# Editing a nanobody against a type III secretion protein

The target is a type III secretion protein from Alphaproteobacteria, possibly just one domain of it.

Target sequence: MKIDPRKLKRAQLLERIRTVERSRSALAASEAEATRRRLFGVAERTRSLARHYARQDDAMTGTDLRGAKAMQDQLQQLCALSEQHAEEAEQRSDATMDELASAERRMRRAEEDRRSLARAIVADLER

Starting nanobody, numbered sequentially along the chain: DVQLQASGGGSVQAGGSLRLSCVASQNIDDGFSLGWYRQVPGSQRERVALIFGGRIYYAGSVEGRFTISRDNAKNSIYLQMNNLKPEDSAVYYCRAGNRYYYWGQGTQVTVSS

The predicted pose of the binder on its target:
């Protein structure tokens, strides 16, 4: 059965499209991971700060601890917020990595389809 | 560098339970995002459960059936899986993350009808 040469051209075009899609997904994943790493650094620093002031409050016997308690509460809220932002960035990084993996599978399938058609056309010409 | 070793997988009938364990080679503190992921061959890896800074996340498909926990004294993370379904069959991976990710080797869970 003869294979239409126009099928090979369409397969080549699809393979090129999938390759561009994979490159865009890789860039998005790289950007999401950079953001995640940065926000984990912020959360780590904020947690260290909160621990530092908690130890200073423990050492301040005989002073008015009501103001120190309010500061501790505000620092704990900042810790929770920074951790929430880091978690959200991690979820987005996971999602972009999933999309990259999907784009890579689509690109490989298009490459395999193109190669299969090219081999079949060559075999047909050689008899 | 943190090395993770997952165990506790196996075969079980639907409705059964399994408990996965993941032991870290170094201290894991509250600064680590700790989680379990699963993957069926040919599919994307799915985030199943995560614990970070006192917050816990579960995928909707496992909420109410799975429980993630940690034991800092043993540097361990656990996933208690109850009321297992055939759809839960997958290779399960633990992950610890701070600015870097550390993955455990997978442990196979197979749930038969």
């Amino acid at each position: 059965m003869k294979i239409d040469p126009r099928k090979l051209k369409r397969a080549q075009l699809l393979e090129r499209i999938r390759t561009v899609e994979r490159s865009r997904s890789a860039l998005a994943a790289s950007e999401a991971e950079a953001t995640r790493r940065r926000l984990f650094g912020v959360a780590e620093r904020t947690r260290s700060l909160a621990r530092h002031y908690a130890r200073q409050d423990d050492a301040m016997t005989g002073t008015d601890l009501r103001g120190a308690k309010a500061m501790q509460d505000q620092l704990q809220q900042l810790c929770a917020l920074s951790e929430q932002h880091a978690e959200e960035a991690e979820q987005r990084s996971d999602a972009t990595m999933d999309e990259l993996a999907s784009a890579e599978r689509r690109m490989r399938r298009a490459e395999e389809d193109r190669r299969s058609l090219a081999r079949a056309i060559v075999a047909d010409l050689e008899r | 560098d943190v090395q993770l070793q997952a165990s506790g997988g196996g075969s079980v009938q639907a409705g059964g339970s399994l408990r996965l364990s993941c032991v870290a080679s170094q201290n894991i503190d509250d600064g680590f995002s700790l989680g379990w992921y699963r993957q069926v061959p040919g599919s994307q890896r799915e985030r199943v459960a995560l614990i970070f800074g006192g917050r816990i996340y579960y995928a909707g498909s496992v909420e109410g059936r799975f429980t993630i926990s940690r034991d800092n004294a043993k540097n361990s993370i656990y996933l208690q899986m109850n009321n297992l379904k055939p759809e839960d069959s997958a290779v399960y991976y633990c992950r610890a993350g701070n600015r870097y990710y550390y993955w455990g080797q997978g442990t196979q869970v197979t749930v038969s009808s």

All structures and binding effects here come from computation, not experiment.

## Mutant 1

Checked G to N at position 53 and R to N at position 99 in silico; looks like a big downgrade from the starting design, our initial template. The binder's R99, in CDR3, forms a salt bridge with target E44, lies against F40 and G41, and makes backbone hydrogen bonds to R36 and R37. Asparagine lacks that reach and charge, but the mutant has no reliable pose, and the CDR2 edit at 53 may matter too.

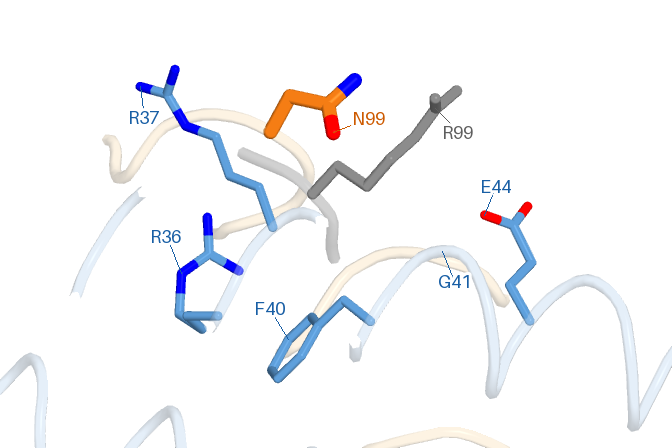
R to N at position 99 near target R36, R37, F40 and E44, with the old side chain gray, the new one orange and target residues blue. In every panel, a dashed line is a polar contact in that particular model; the discussion ignores those that don't recur across predictions.

## Mutant 2

With R to G at position 99 and Y to F at position 101, the complex is predicted to bind far less tightly than the template. The binder's Y101 rests on target R36 and hydrogen bonds to it. Phenylalanine drops the hydroxyl while glycine removes the whole side chain at 99, plausibly leaving CDR3 little grip. No trustworthy pose emerges.

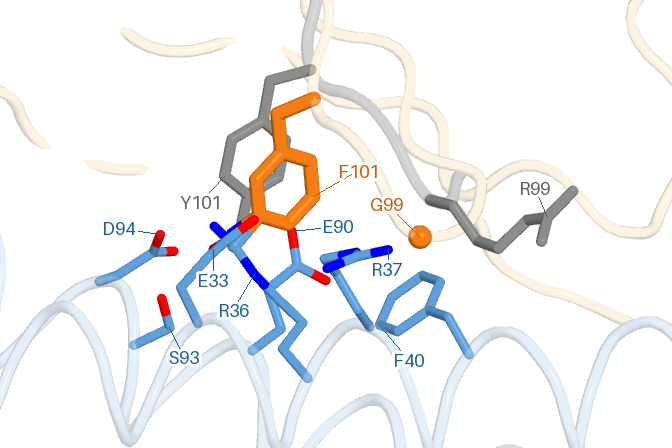
R to G at position 99 and Y to F at position 101, near target R36, R37 and F40.

## Mutant 3

For G to A at position 31 plus S to G at position 33, predicted affinity comes out far behind the template. In the binder's CDR1, G31 only grazes the target, whereas S33 touches target F40 and hydrogen bonds to E90. Losing the serine hydroxyl is a reasonable suspect, though the model cannot place this mutant convincingly.

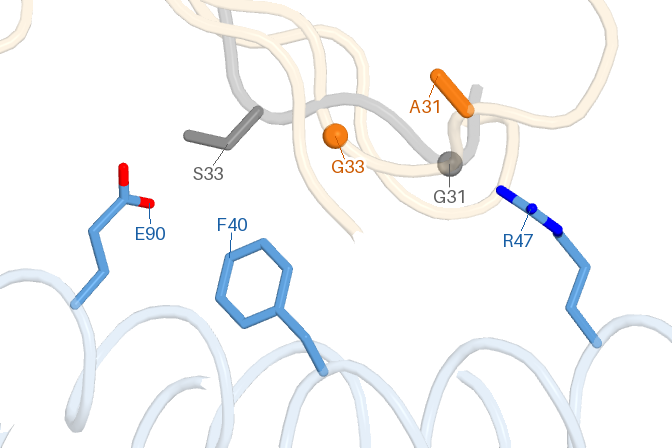
G to A at position 31 and S to G at position 33, near target F40, R47 and E90.

## Mutant 4

What S to Y at position 33 and Y to H at position 57 do, basically, is reduce predicted binding. The binder's Y57, in CDR2, only brushes target E87 and Q91. The pose is again uncertain, but since glycine at 33 also accompanies a loss, the spot by target F40 and E90 may suit a small polar side chain.

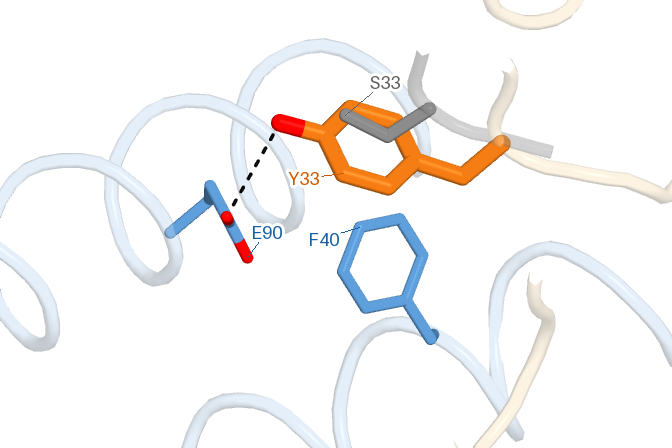
S to Y at position 33, near target F40 and E90.

## Mutant 5

With Y to H at position 57 and G to V at position 97, predicted binding improves. The binder's H57 hydrogen bonds to target E87, a natural partner for an imidazole. In CDR3, V97 gives target F40 a hydrophobic neighbor where glycine hardly reached it, although binder R99 loses contact with target G41. Either edit could be responsible, and both enter the template.

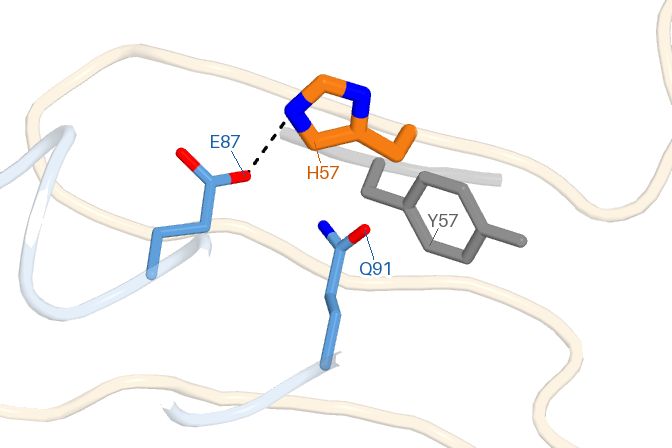
Y to H at position 57, near target E87 and Q91.

## Mutant 6

Next come L to Y at position 50 and R to Y at position 99: predicted binding improves. The binder's L50, in CDR2, makes only glancing contact in the template, while Y50 lies against target E87 and E90 and hydrogen bonds to E90. Binder R99 sits close to the like-charged target R37; Y99 instead packs against that arginine and hydrogen bonds to it.

Elsewhere, the binder's framework R47 gains a salt bridge to target E87, while binder Y37 loses its hydrogen bond to target D94. Better polar pairing and less repulsion probably outweigh the losses. Both tyrosines join the template.

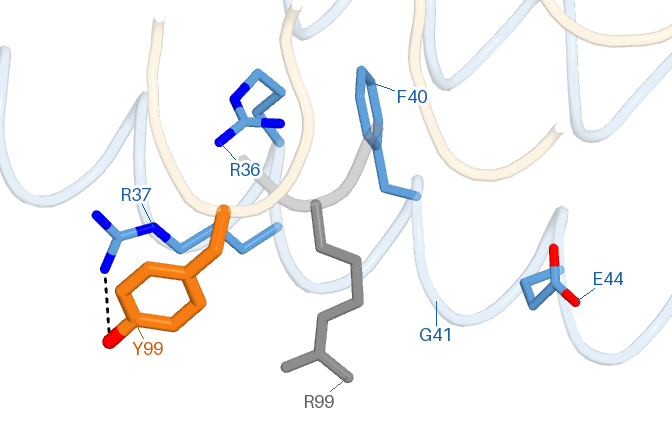
R to Y at position 99, near target R36, R37, F40 and E44.

## Mutant 7

Checked G to W at position 53 and G to T at position 54 in silico; looks like a downgrade. The binder's W53 adds packing against target E44, R47 and E83. However, T54 lacks glycine's backbone hydrogen bond to target E83, and binder D30 loses its hold on target R47. This stretch of CDR2 may need glycine's compactness and flexibility.

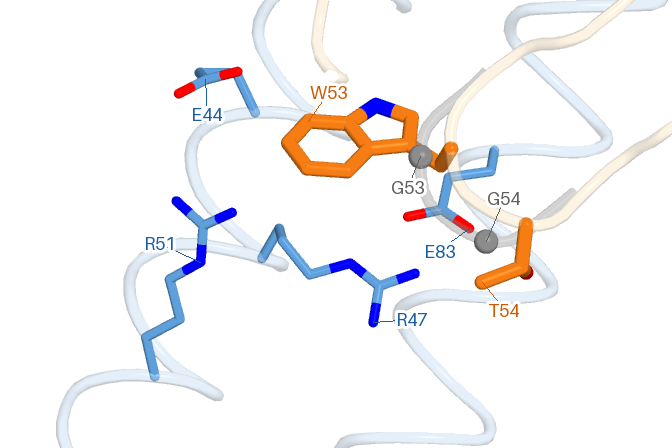
G to W at position 53 and G to T at position 54, near target E44, R47 and E83.

## Mutant 8

With F to S at position 52 and G to T at position 54, the modelled complex binds far less tightly than the template. The binder's F52, in CDR2, nestles among target F40, A43, R47, E83 and A86, a partly hydrophobic patch that serine is too small to fill. Threonine at 54 could compound the problem, but there is no dependable pose to inspect.

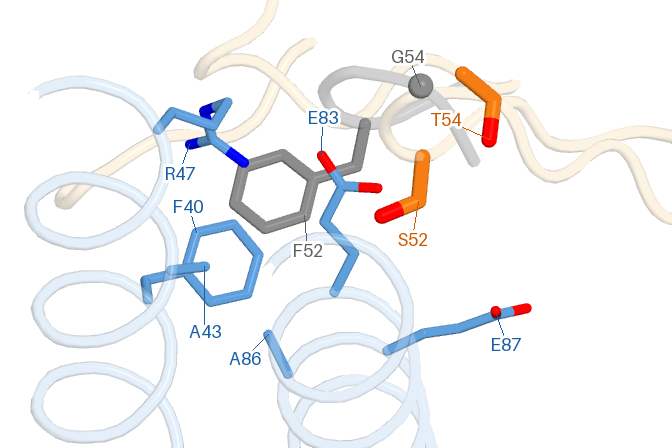
F to S at position 52 and G to T at position 54, near target F40, A43, E83 and A86.

## Mutant 9

For G to F at position 31 plus F to S at position 52, predicted affinity comes out behind the template. The pose shifts, and binder F31 finds no lasting contact. Binder S52 moves to target E87 and hydrogen bonds to E90, while binder F32 takes over some of the old packing on target F40, E83 and A86. That substitute appears insufficient, with binder D30 and S33 both losing contacts.

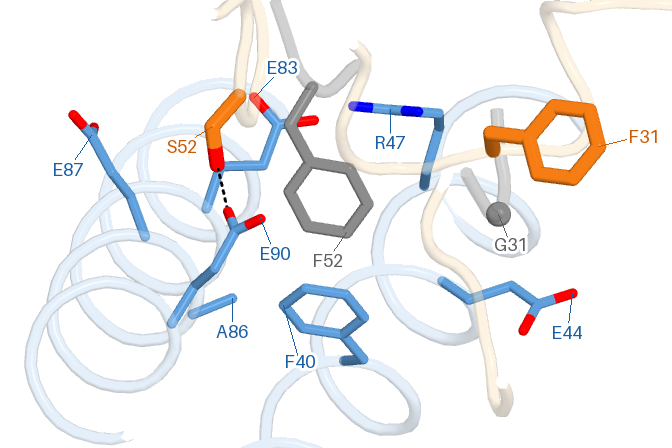
G to F at position 31 and F to S at position 52, near target F40, E83, A86 and E90.

## Mutant 10

What F to S at position 52 and G to W at position 53 do is lower predicted binding. The binder's W53 covers the target patch that F52 vacates, plus target E44, and binder S52 again hydrogen bonds to target E90. Yet binder R47 loses its salt bridge to target E87. Filling the patch from the neighboring position seems to cost contacts elsewhere.

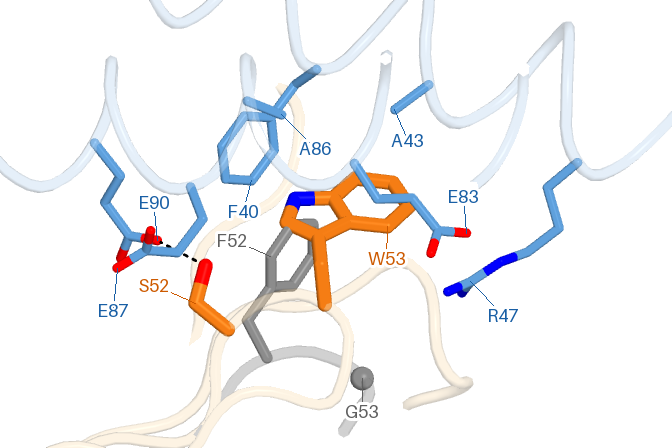
F to S at position 52 and G to W at position 53, near target F40, A43, R47 and E90, with the old binder laid onto the new pose.

## Mutant 11

With G to F at position 31 and G to W at position 53, predicted binding weakens sharply. Both glycines only skim the target. Binder W53 now presses against target A43, E44, R47 and E83, but F31 has no stable partner. Binder D30 lets go of target R47, and binder S33 of target F40, suggesting that the added bulk displaces CDR1.

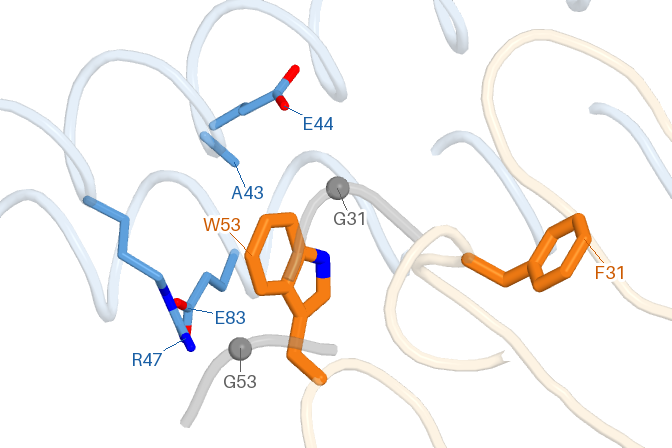
G to F at position 31 and G to W at position 53, near target A43, E44, R47 and E83.

## Mutant 12

Now for H to Y at position 57 and Y to R at position 99, both reversions: predicted binding worsens greatly. In a shifted pose, binder Y57 touches target A80 instead of hydrogen bonding to E87, and binder R99 leaves target R37 and merely grazes E44. This supports keeping H57 and Y99 without revealing which matters more.

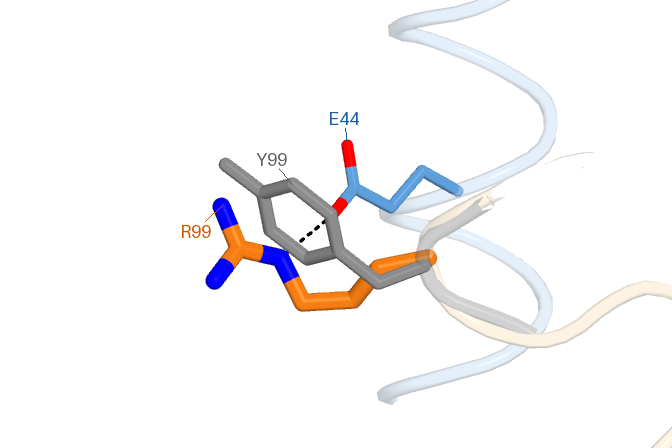
Y to R at position 99, near target E44, with the old binder laid onto the new pose.

## Mutant 13

Checked D to A at position 30 and G to E at position 53 in silico; looks like a major downgrade. The binder's D30 lies against target R47 and makes a backbone hydrogen bond to it. Alanine removes a negative charge near that arginine, while glutamate at 53 could put one beside target E83. Both are plausible costs, but no reliable pose backs either up.

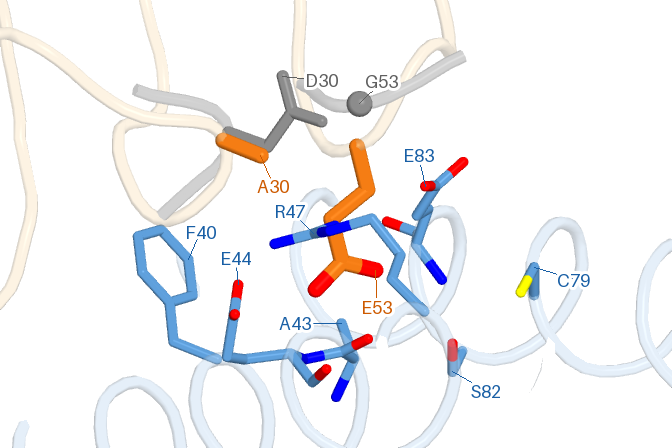
D to A at position 30 and G to E at position 53, near target R47 and E83, with the mutant laid onto the template's pose.

## Mutant 14

With R to Y at position 55 and V to P at position 97, the complex is expected to bind less tightly than the template. The binder's R55, in CDR2, runs along target E83 and Q84 and forms a salt bridge with E87. The mutant docks differently, with binder Y55 on target Q76, Q77 and A80, and binder P97 on target R47 instead of F40. The missing charge or proline's rigidity could explain the move.

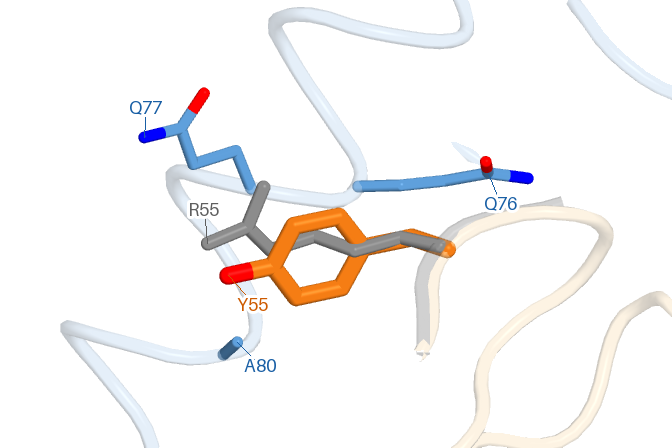
R to Y at position 55, near target Q76, Q77 and A80, with the old binder laid onto the new pose.

## Mutant 15

For Y to F at position 50 plus Y to L at position 99, computed affinity comes out behind the template. Binder F50 still touches target E87 but loses E90. Binder L99 still packs against target R37 and makes a backbone hydrogen bond to R36, but the bond to R37 is gone. The two tyrosine hydroxyls seem to offer something packing alone does not.

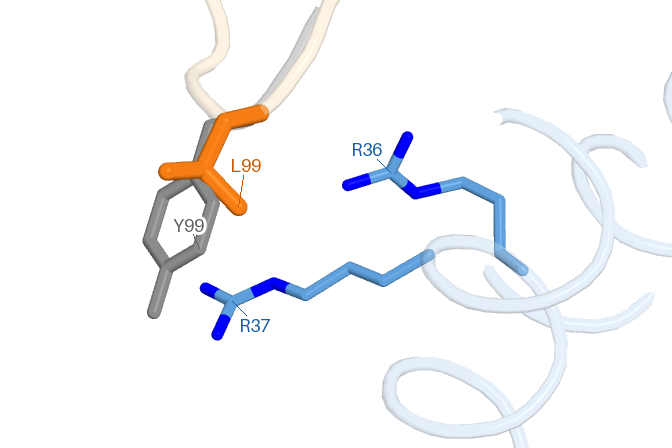
Y to L at position 99, near target R36 and R37.

## Mutant 16

What Y to L at position 50 and F to W at position 52 do is cut predicted binding severely. Binder L50 makes no consistent contact, giving up target E87 and E90. Binder W52 keeps target F40 and A86 and reaches E87, but loses A43, R47 and E83, so the larger ring may fit less well. Binder R47's salt bridge also disappears.

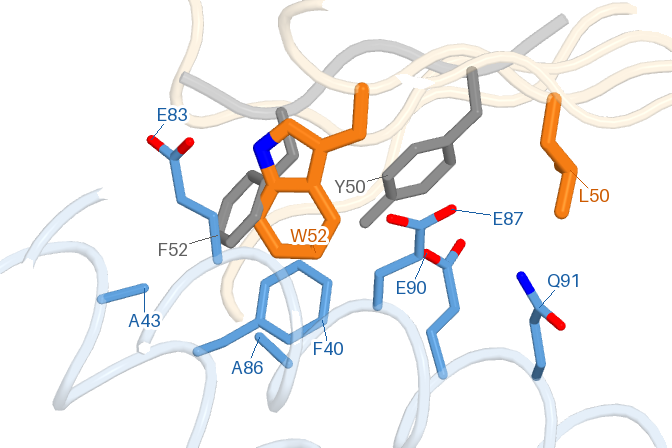
Y to L at position 50 and F to W at position 52, near target F40, A86, E87 and E90.

## Mutant 17

With Y to F at position 50 and Y to L at position 101, predicted binding weakens. Binder F50 again misses target E90. The template's Y101 packs against and hydrogen bonds to target E33 and R36, whereas L101 holds neither. These charged surfaces probably prefer a ring with a polar tip.

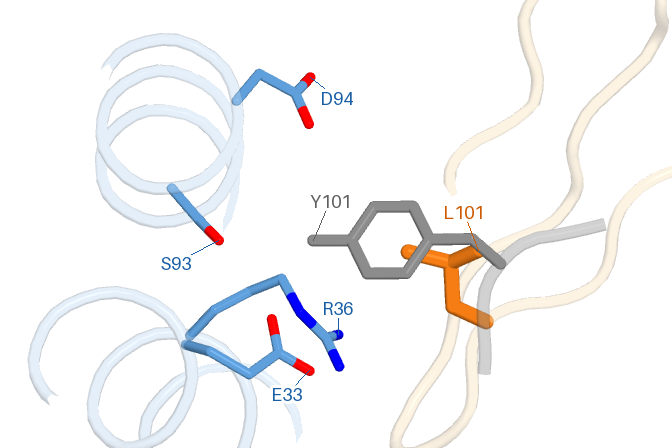
Y to L at position 101, near target E33 and R36.

## Mutant 18

Here the edits are Y to M at position 50 and F to V at position 52: predicted binding worsens substantially. Methionine lacks the hydroxyl that binder Y50 offers target E90, and valine is probably too short for the patch around target F40 and A86. This is chemical inference only, as the pose is unresolved.

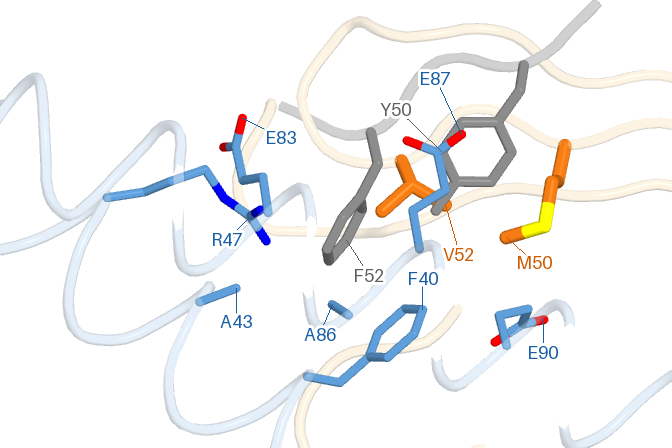
Y to M at position 50 and F to V at position 52, near target F40, A86, E87 and E90.

## Mutant 19

Checked Y to W at position 99 and Y to L at position 101 in silico; looks like a steep downgrade. Binder W99 packs against target R37 and G41 and makes a backbone hydrogen bond to R36, but loses the bond to R37. Binder L101 again finds no steady partner, and binder R47 loses its salt bridge. A bigger ring at 99 apparently cannot make up for these lost polar contacts.

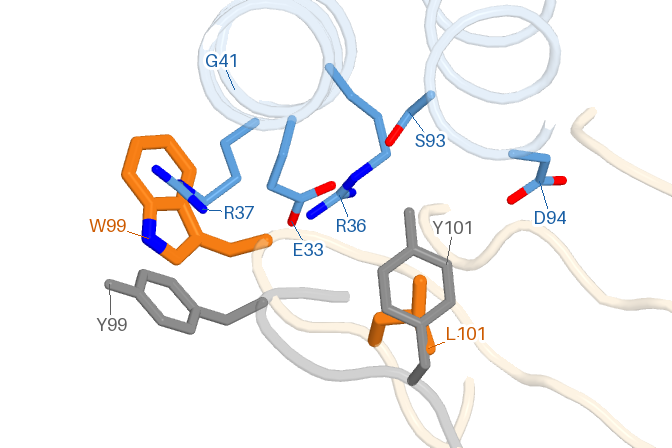
Y to W at position 99 and Y to L at position 101, near target E33, R36, R37 and G41.

## The best design and what the target wants

The best design is mutant 6, carrying L to Y at position 50, Y to H at position 57, G to V at position 97 and R to Y at position 99. It is predicted to bind far better than the start, with moderate confidence in the interface.

Final sequence: DVQLQASGGGSVQAGGSLRLSCVASQNIDDGFSLGWYRQVPGSQRERVAYIFGGRIHYAGSVEGRFTISRDNAKNSIYLQMNNLKPEDSAVYYCRAVNYYYYWGQGTQVTVSS

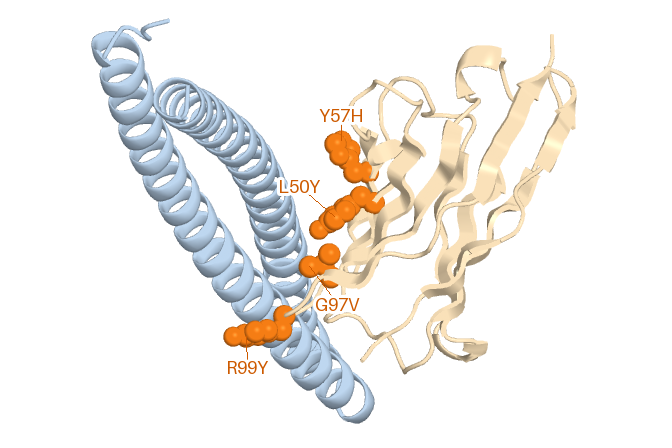
The final complex, with the target pale blue, the binder pale orange and side chains that differ from the start as orange spheres.

Every mutant pairs edits, so preferences at single positions remain inferences. The predictions favor hydrophobic packing around the target's helical F40 patch, from binder F52 and V97. For the acidic surface of target E87, E90 and D94, they favor hydrogen bond donors and positive charges: binder S33, Y50, H57, R47, R55 and R95. Against target E33, R36 and R37, they favor tyrosines at binder positions 99 and 101, which can both pack and hydrogen bond, alongside the backbone bond from binder N98.

They also favor keeping binder D30 against target R47, G54 against target E83, and glycines at 31 and 53. The things to avoid are bulk at those glycines, a smaller or larger ring substitute for F52, loss of the interface tyrosines' hydroxyls, and a positive charge beside target R37.